Designing a minibinder against a Sordariomycetes CENP-V/GFA domain-containing protein

This site asked a binder to match several kinds of chemistry at once. The target, a CENP-V/GFA domain-containing protein from Sordariomycetes, presented serine and threonine hydroxyls beside nonpolar side chains, with acidic and basic groups close together. On such a surface, a charge that attracts one neighbour can repel the next.

Target sequence: MSAAENFPRPKYVEGGCLCGSLRYRVEFSNDHDFSKSSGTCQCTMDRKATGSLWFQYHQVRANSAFRFTSPTASLKHYISSAGTQRGFCGECGSFLYVRPAASEDYKRVTIAVGSVDALYLFGEDADGDEVPVGGFGRALANGWGDHEWCHNEIPGVTDKISILGYERGKRWATDPA

The starting binder, with 75 residues and three helices: GKLAPVVRKAFEEIVAAGEEVLKSPKLKPTYRKDAEANVAIIKAVLAGNMKLYAKAEDSHIQVKWIVEDFEEDQQ

Predicted structure:
């Protein structure tokens, strides 16, 4: 039932790194599935890349668009497997996304929800016009999509994560089949 | 080390999916190169090379993304 509750959904969000040298914009298509796109991963690579016990992400793909709105001189990439591109700011270390390098023009980008600006996450300084009071954080991080690499869950720490008092979406030992 | 049965099954399934899309001449060359390399990493773990286990976690995701994008392009 909580998946059917009304929470505002953005047409776009903006984000970037801690120091501000990298800025991006995501424009969501009208058919973007905010529930399916919001998930977490507990794989070893995501833990080391983010420093967090689970990586809270939002997938941007298909008809939605991710683009940088700043120069990208500080953008660095680490290739953690054959073609898995992990993007971060070389000046401040902020982790921004993981994507397949072969996906041209950022057609598939898994963004770190924490890199989205506070205005969009929880409505900091929102005036209620284009961004509602309270922001779009529930659309970005509702947790009703996939929860990956739960085989690596830490009992008592990451194995009973809930959102708004409800259970997470589909838990996978590894990734969805 | 040993590979948990649920992980082994997941790795076997993603390898099968990757090999299926690799049969198609329509798979983009850059995706083909990455699919071949990531399938090889997962197969090495299935064969017992546990030094590659963390890389295989990433490889699983990468092959899944390639398969999804390929299937979407065929629609």
């Amino acid at each position: 039932m909580s998946a059917a509750e009304n929470f505002p959904r953005p047409k776009y969000v903006e984000g970037g790194c801690l120091c501000g040298s990298l800025r991006y914009r995501v424009e969501f298509s009208n058919d973007h599935d905010f529930s399916k796109s919001s998930g977490t991963c507990q794989c070893t690579m995501d833990r080391k890349a983010t420093g967090s016990l689970w990586f809270q992400y939002h997938q941007v793909r298909a008809n939605s668009a991710f683009r940088f709105t700043s120069p990208t001189a500080s953008l660095k990439h680490y290739i953690s497997s054959a073609g898995t591109q992990r993007g971060f700011c070389g000046e401040c270390g902020s982790f921004l996304y993981v994507r397949p390098a072969a996906s041209e023009d950022y057609k598939r980008v898994t963004i770190a929800v924490g890199s989205v600006d506070a205005l969009y996450l929880f409505g900091e300084d929102a005036d209620g016009d284009e961004v509602p009071v309270g922001g779009f954080g529930r659309a970005l991080a509702n947790g009703w999509g996939d929860h990956e690499w739960c085989h690596n869950e830490i009992p008592g720490v990451t194995d009973k994560i809930s959102i708004l008092g409800y259970e997470r979406g589909k838990r996978w030992a590894t990734d969805p089949a | 080390g040993k590979l948990a049965p649920v992980v082994r099954k997941a790795f076997e399934e993603i390898v099968a999916a990757g090999e299926e899309v690799l049969k198609s001449p329509k798979l983009k060359p850059t995706y083909r190169k990455d699919a071949e390399a990531n399938v090889a990493i997962i197969k090495a773990v299935l064969a017992g090379n546990m030094k590659l286990y963390a890389k295989a976690e990433d490889s699983h995701i990468q092959v899944k993304w390639i398969v999804e994008d390929f299937e979407e392009d065929q629609q």

Nothing was tested at the bench, so all structures and effects on binding are model predictions. A script chose the mutations, and each step was compared with the best design up to that point, called the parent sequence.

1. D34Y changed a helix 2 aspartate that only grazed target A82, G83 and A102. The modelled interface improved, and Y34 entered the parent sequence. The tyrosine lay against those residues and target A101, while binder T30 gained a hydrogen bond to the backbone of target A102. The ring probably covered this patch of small residues better than a short, charged side chain could.

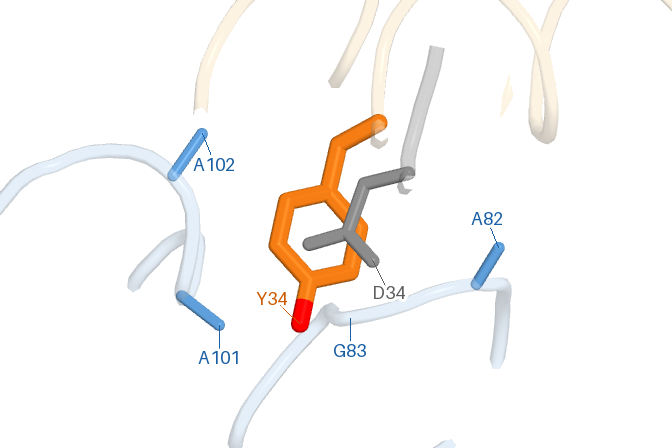
D34Y beside target A82, G83, A101 and A102, with the old side chain gray, the new one orange and target residues blue. Throughout, dashed lines are the polar contacts of just the one model drawn; the discussion ignores those that don't recur across predictions.

2. A10P+D58N+I66T altered helices 1 and 3. Binder A10 had rested on target A173, and I66 on target A102. Binder D58 had touched target M45, hydrogen-bonded to S80, S81 and T84, and formed a salt bridge with R86. The modelled interface deteriorated sharply, and the variant was dropped. It could not be placed reliably, so its contacts were unknown. Proline can disrupt a helix, asparagine lacks the charge for a salt bridge, and threonine offers less nonpolar surface. Any of these could have contributed.

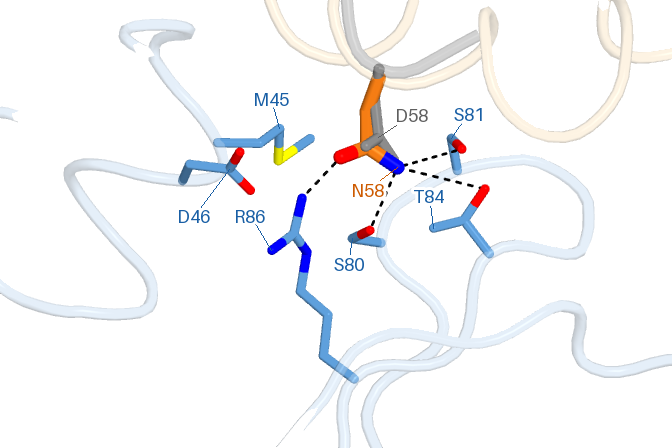
D58N with target M45, S80, S81, T84 and R86.

3. Q62D+E68F+E72S fell entirely within helix 3. Binder Q62 had hydrogen-bonded to target T84 and the A82 backbone, and touched P100. Binder E68 had paired with target R108 while lying near the like-charged D146, and binder E72 had paired with target R61. A large deterioration of the modelled interface left the parent sequence unchanged. D62 found hydrogen bonds to target S81 and T84, but F68 hardly reached R108 and S72 had no lasting contact. The lost salt bridges were a plausible cause, though no mutation was tested separately.

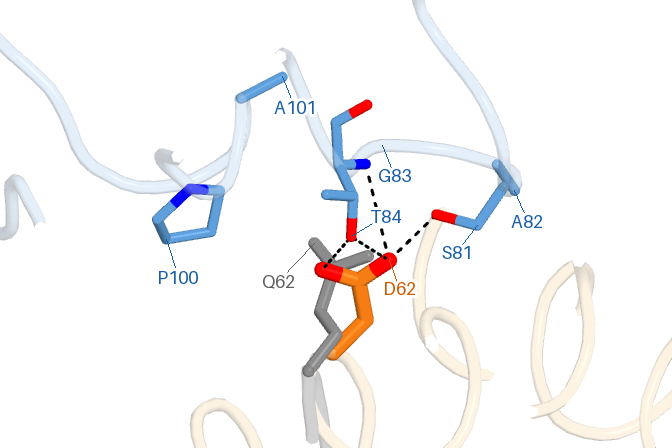
Q62D with target S81, A82, G83, T84 and P100.

4. K55N+K64R+E68H replaced three charged binder residues. K55 had brushed target M45, S80 and S81. K64 had formed salt bridges with target D146 and E148 and leaned on W172, while E68 had paired with target R108. The modelled interface deteriorated severely, and none was kept. No dependable binding geometry emerged. Disturbed charge pairing may have been responsible, but the individual effects could not be separated.

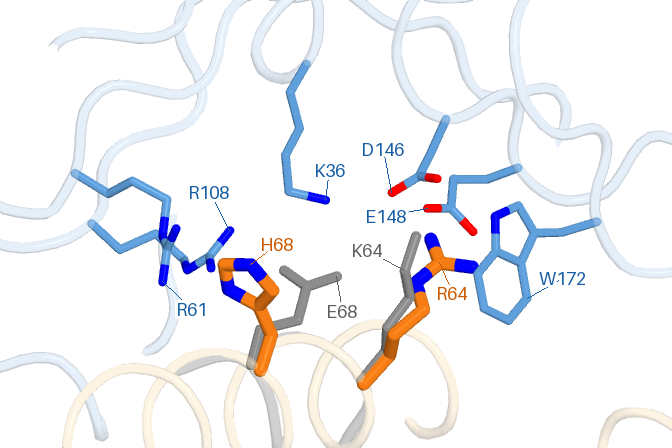
K64R+E68H laid onto the earlier design's pose, near target R108, D146, E148 and W172.

5. A37Y enlarged a helix 2 alanine that made only slight contact with target A82. This caused the modelled interface to deteriorate greatly, so alanine stayed. The model gave no trustworthy placement for the variant. There may have been too little room for a ring, although the contacts did not establish that.

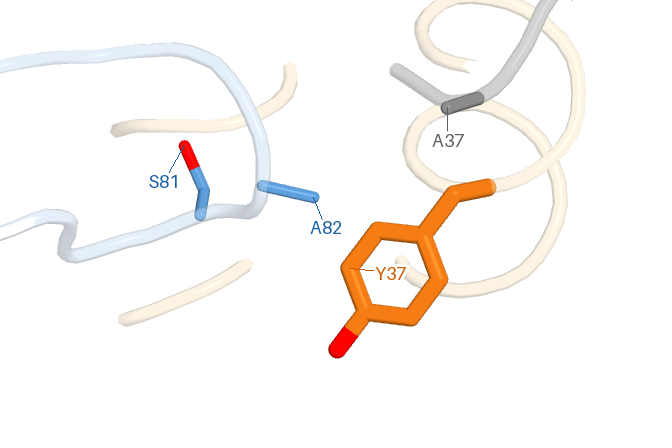
A37Y beside target S81 and A82.

6. D58E lengthened the binder acid that sat against target M45, hydrogen-bonded to S80, S81 and T84, and paired with R86. The modelled interface improved, and E58 was carried forward. It retained the R86 salt bridge, the S80 hydrogen bond and packing against M45 and T84, though the other hydrogen bonds were absent from this model. Elsewhere, binder Y31 moved onto target Y106, Y34 reached target P100, and I41 met target S81. The extra methylene may have preserved the charge pair while letting helix 2 settle differently.

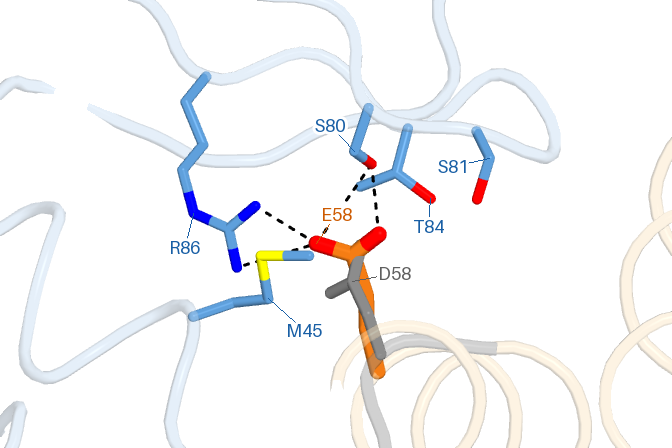
D58E among target M45, S80, S81, T84 and R86.

7. V6T introduced a hydroxyl where a helix 1 valine had rested on target T174. The modelled interface was essentially no better or worse, and the parent sequence kept valine. Threonine touched target T174 and D175. Its similar branched shape probably let it do much the same job.

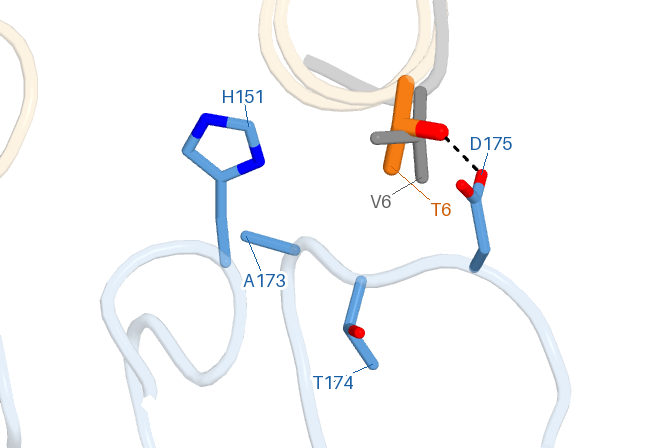
V6T with target H151, A173, T174 and D175.

8. A4L changed a loop alanine near the binder's N terminus that just skimmed target H151. Deterioration of the modelled interface was large, and leucine was rejected. With no credible pose to inspect, crowding was only a guess, and alanine's faint contact did not explain the result.

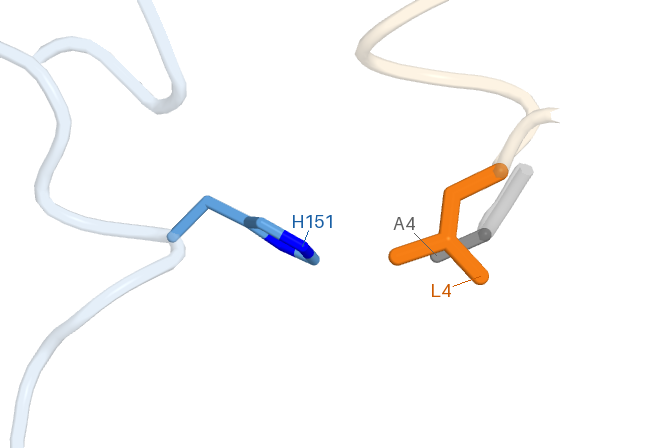
A4L beside target H151.

9. Q62M+W65R+E68Q reworked part of helix 3. Binder Q62 had by then only grazed target T84 and V98, and W65 had lain against target Y57, Q59, R108 and T110. Binder E68 had paired with target R61 and R108, close to the acidic D146. Together the mutations improved the modelled interface, and all joined the parent sequence. M62 remained a marginal contact. R65 formed a salt bridge with target E148 and a hydrogen bond with T110, and lay against R108 despite their shared charge. Q68 hydrogen-bonded to both target R108 and D146. An amide can donate and accept hydrogen bonds, which may suit a spot between opposite charges, but the gain belonged to the combination.

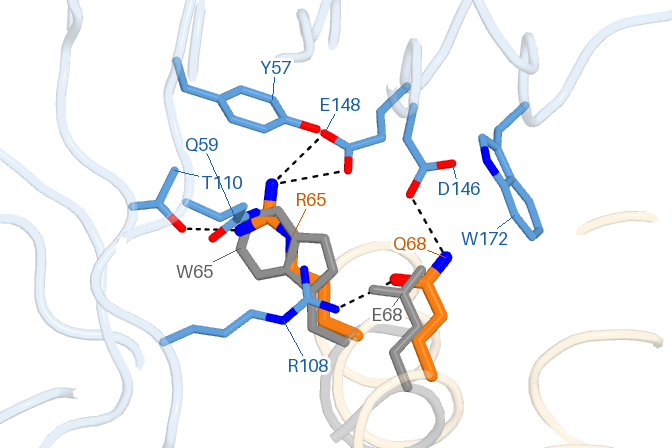
W65R+E68Q with target Y57, Q59, R108, T110, D146 and E148.

10. Y34E+K64W+Q68K spanned helices 2 and 3. Binder Y34 had covered target A82, G83, T84 and P100, hydrogen-bonding to T84. K64 had paired with target D146 and E148 alongside W172, and Q68 had linked target R108 and D146. The modelled interface deteriorated heavily, and the set was discarded. E34 touched target Y106 instead, W64 touched target P176, and K68 scarcely reached target R108 and A177. The loss of aromatic packing, salt bridges and hydrogen bonds could each have mattered.

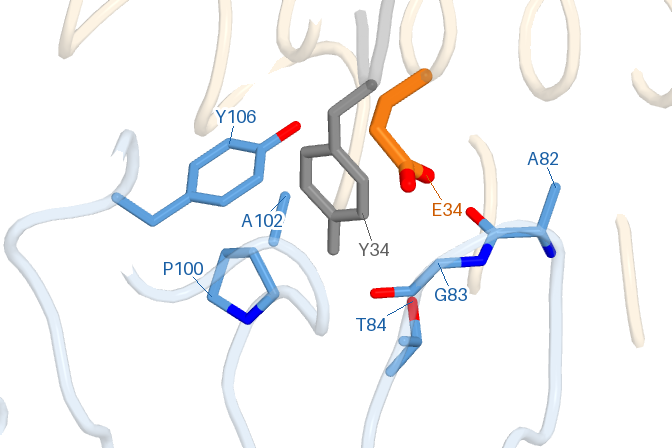
Y34E with target A82, G83, T84, P100 and Y106.

11. D73E extended a helix 3 aspartate that had no persistent contact with the target. The result was a steep deterioration of the modelled interface, so D73 remained. Glutamate found no stable partner either, but the binder shifted. Its Y31 left target Y106, and Y34 lost target P100 and the T84 hydrogen bond while gaining A102. Local contacts did not explain why so conservative a mutation moved the binder.

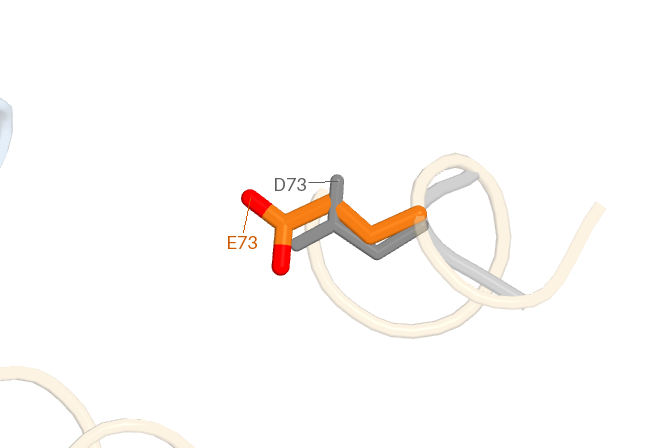
D73E with the old binder laid onto the new pose and no target residue close enough to draw.

12. R65S shortened the binder arginine that paired with target E148, hydrogen-bonded to T110 and lay beside R108. The modelled interface deteriorated, and arginine was retained. S65 still touched R108 and made a backbone hydrogen bond to it, but lost E148 and T110. Binder Y34 also lost its hydrogen bond to target T84. Arginine's reach apparently outweighed the cost of a nearby positive charge, at least in comparison with serine.

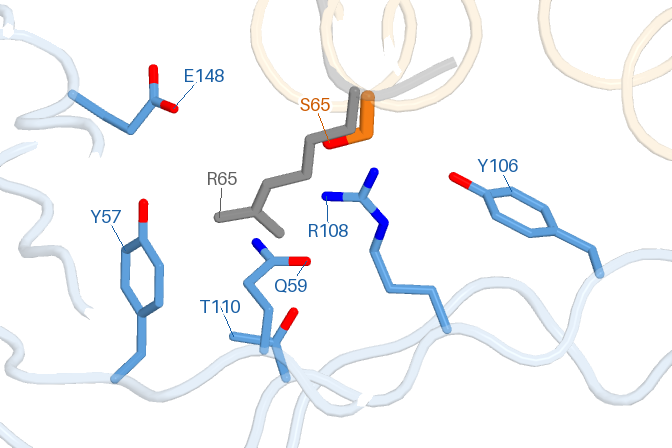
R65S with target Y57, Q59, R108, T110 and E148.

13. D69L replaced a helix 3 aspartate that formed salt bridges with target R61 and R108. The modelled interface deteriorated by a wide margin, and the parent sequence stood. Leucine made only glancing contact with R108, and helix 1 lost contacts with target A173, T174 and D175. A hydrocarbon side chain was probably a poor substitute for an acid between two arginines.

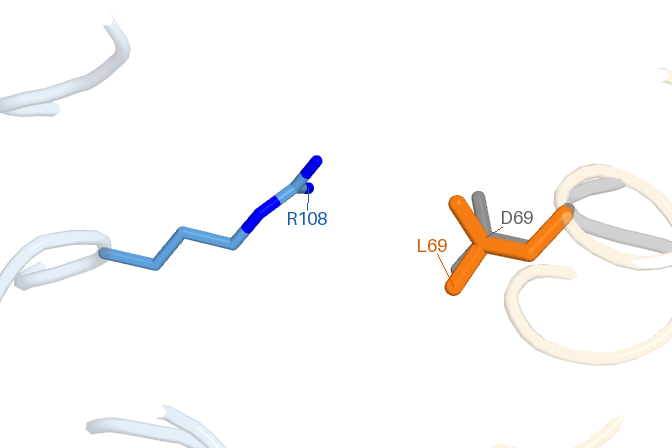
D69L beside target R108, with the old binder laid onto the new pose.

14. E72I removed the binder glutamate that paired with target K36 and R61. The modelled interface deteriorated drastically, and the mutation was dropped. The variant's position on the target was too uncertain to assign contacts. As with the serine included in step 3, the missing negative charge was a likely problem.

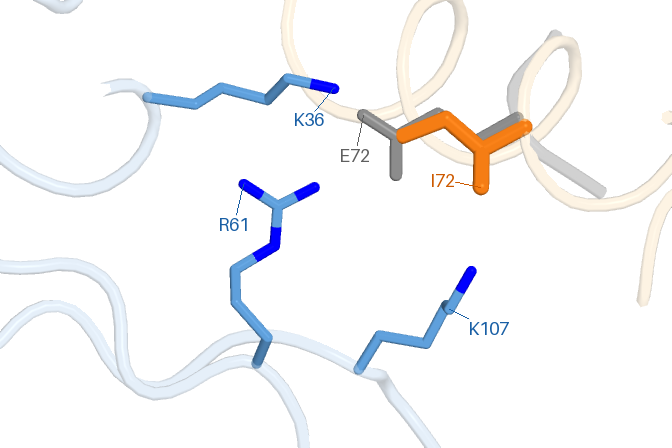
E72I laid onto the earlier design's pose, near target K36, R61 and K107.

15. E57W changed a helix 3 glutamate nestled against target C43 and W149. It had hydrogen-bonded to target N152, to the side chain and backbone of T44, and through its own backbone to W149. A severe deterioration of the modelled interface followed, and glutamate stayed. No reliable complex was predicted. The bulky indole probably could neither fit the same space nor replace the carboxylate's hydrogen bonds.

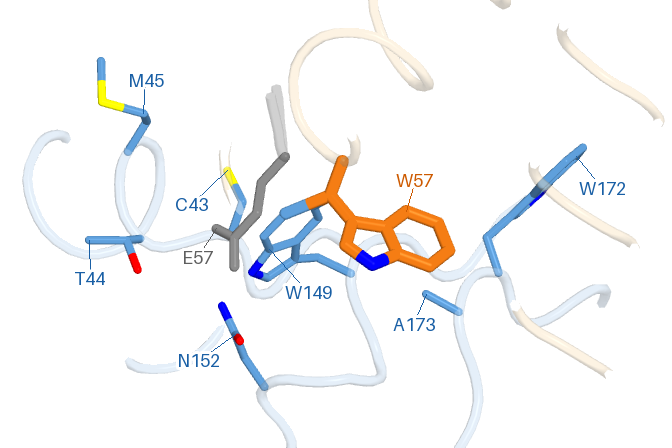
E57W among target C43, T44, M45, W149 and N152.

The best design was the one from step 9, carrying D34Y+D58E+Q62M+W65R+E68Q. Its modelled interface was greatly improved over the start and was predicted with confidence.

Final sequence: GKLAPVVRKAFEEIVAAGEEVLKSPKLKPTYRKYAEANVAIIKAVLAGNMKLYAKAEESHIMVKRIVQDFEEDQQ

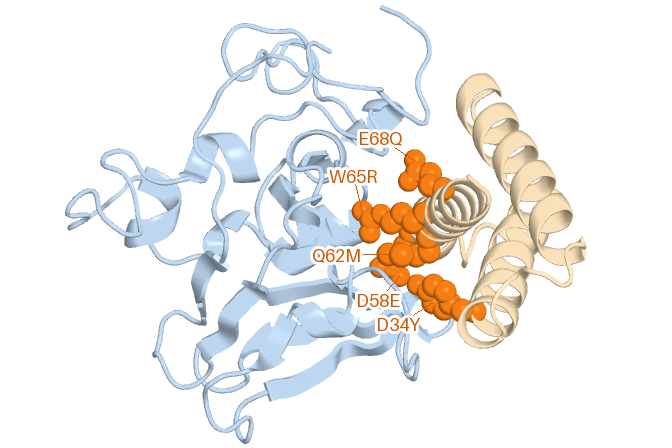
The whole final complex, with the target pale blue, the binder pale orange and side chains that differ from the start as orange spheres.

The predictions favored an interface carried mainly by helix 3, with charges matched to each part of the target. Glutamate at binder position 57 served target T44 and N152, and glutamate at 58 served target R86, S80 and S81. Long basic side chains at 64 and 65 reached the target's acidic D146/E148 patch, while acids at 69 and 72 met its basic K36, R61 and R108. A neutral amide at 68 fitted between target R108 and D146, although neither it nor M62 was tested alone.

On helix 2, the predictions favored tyrosine at 34 over the target's A82 to T84 stretch. On helix 1, the nonpolar V7 and F11 covered target W149 but were never varied, and position 6 tolerated threonine. The model disfavored hydrophobic replacements for the acids at 57, 69 and 72, bulky residues at 4 and 37, serine at 65, and even glutamate at 73, a position with no stable target contact.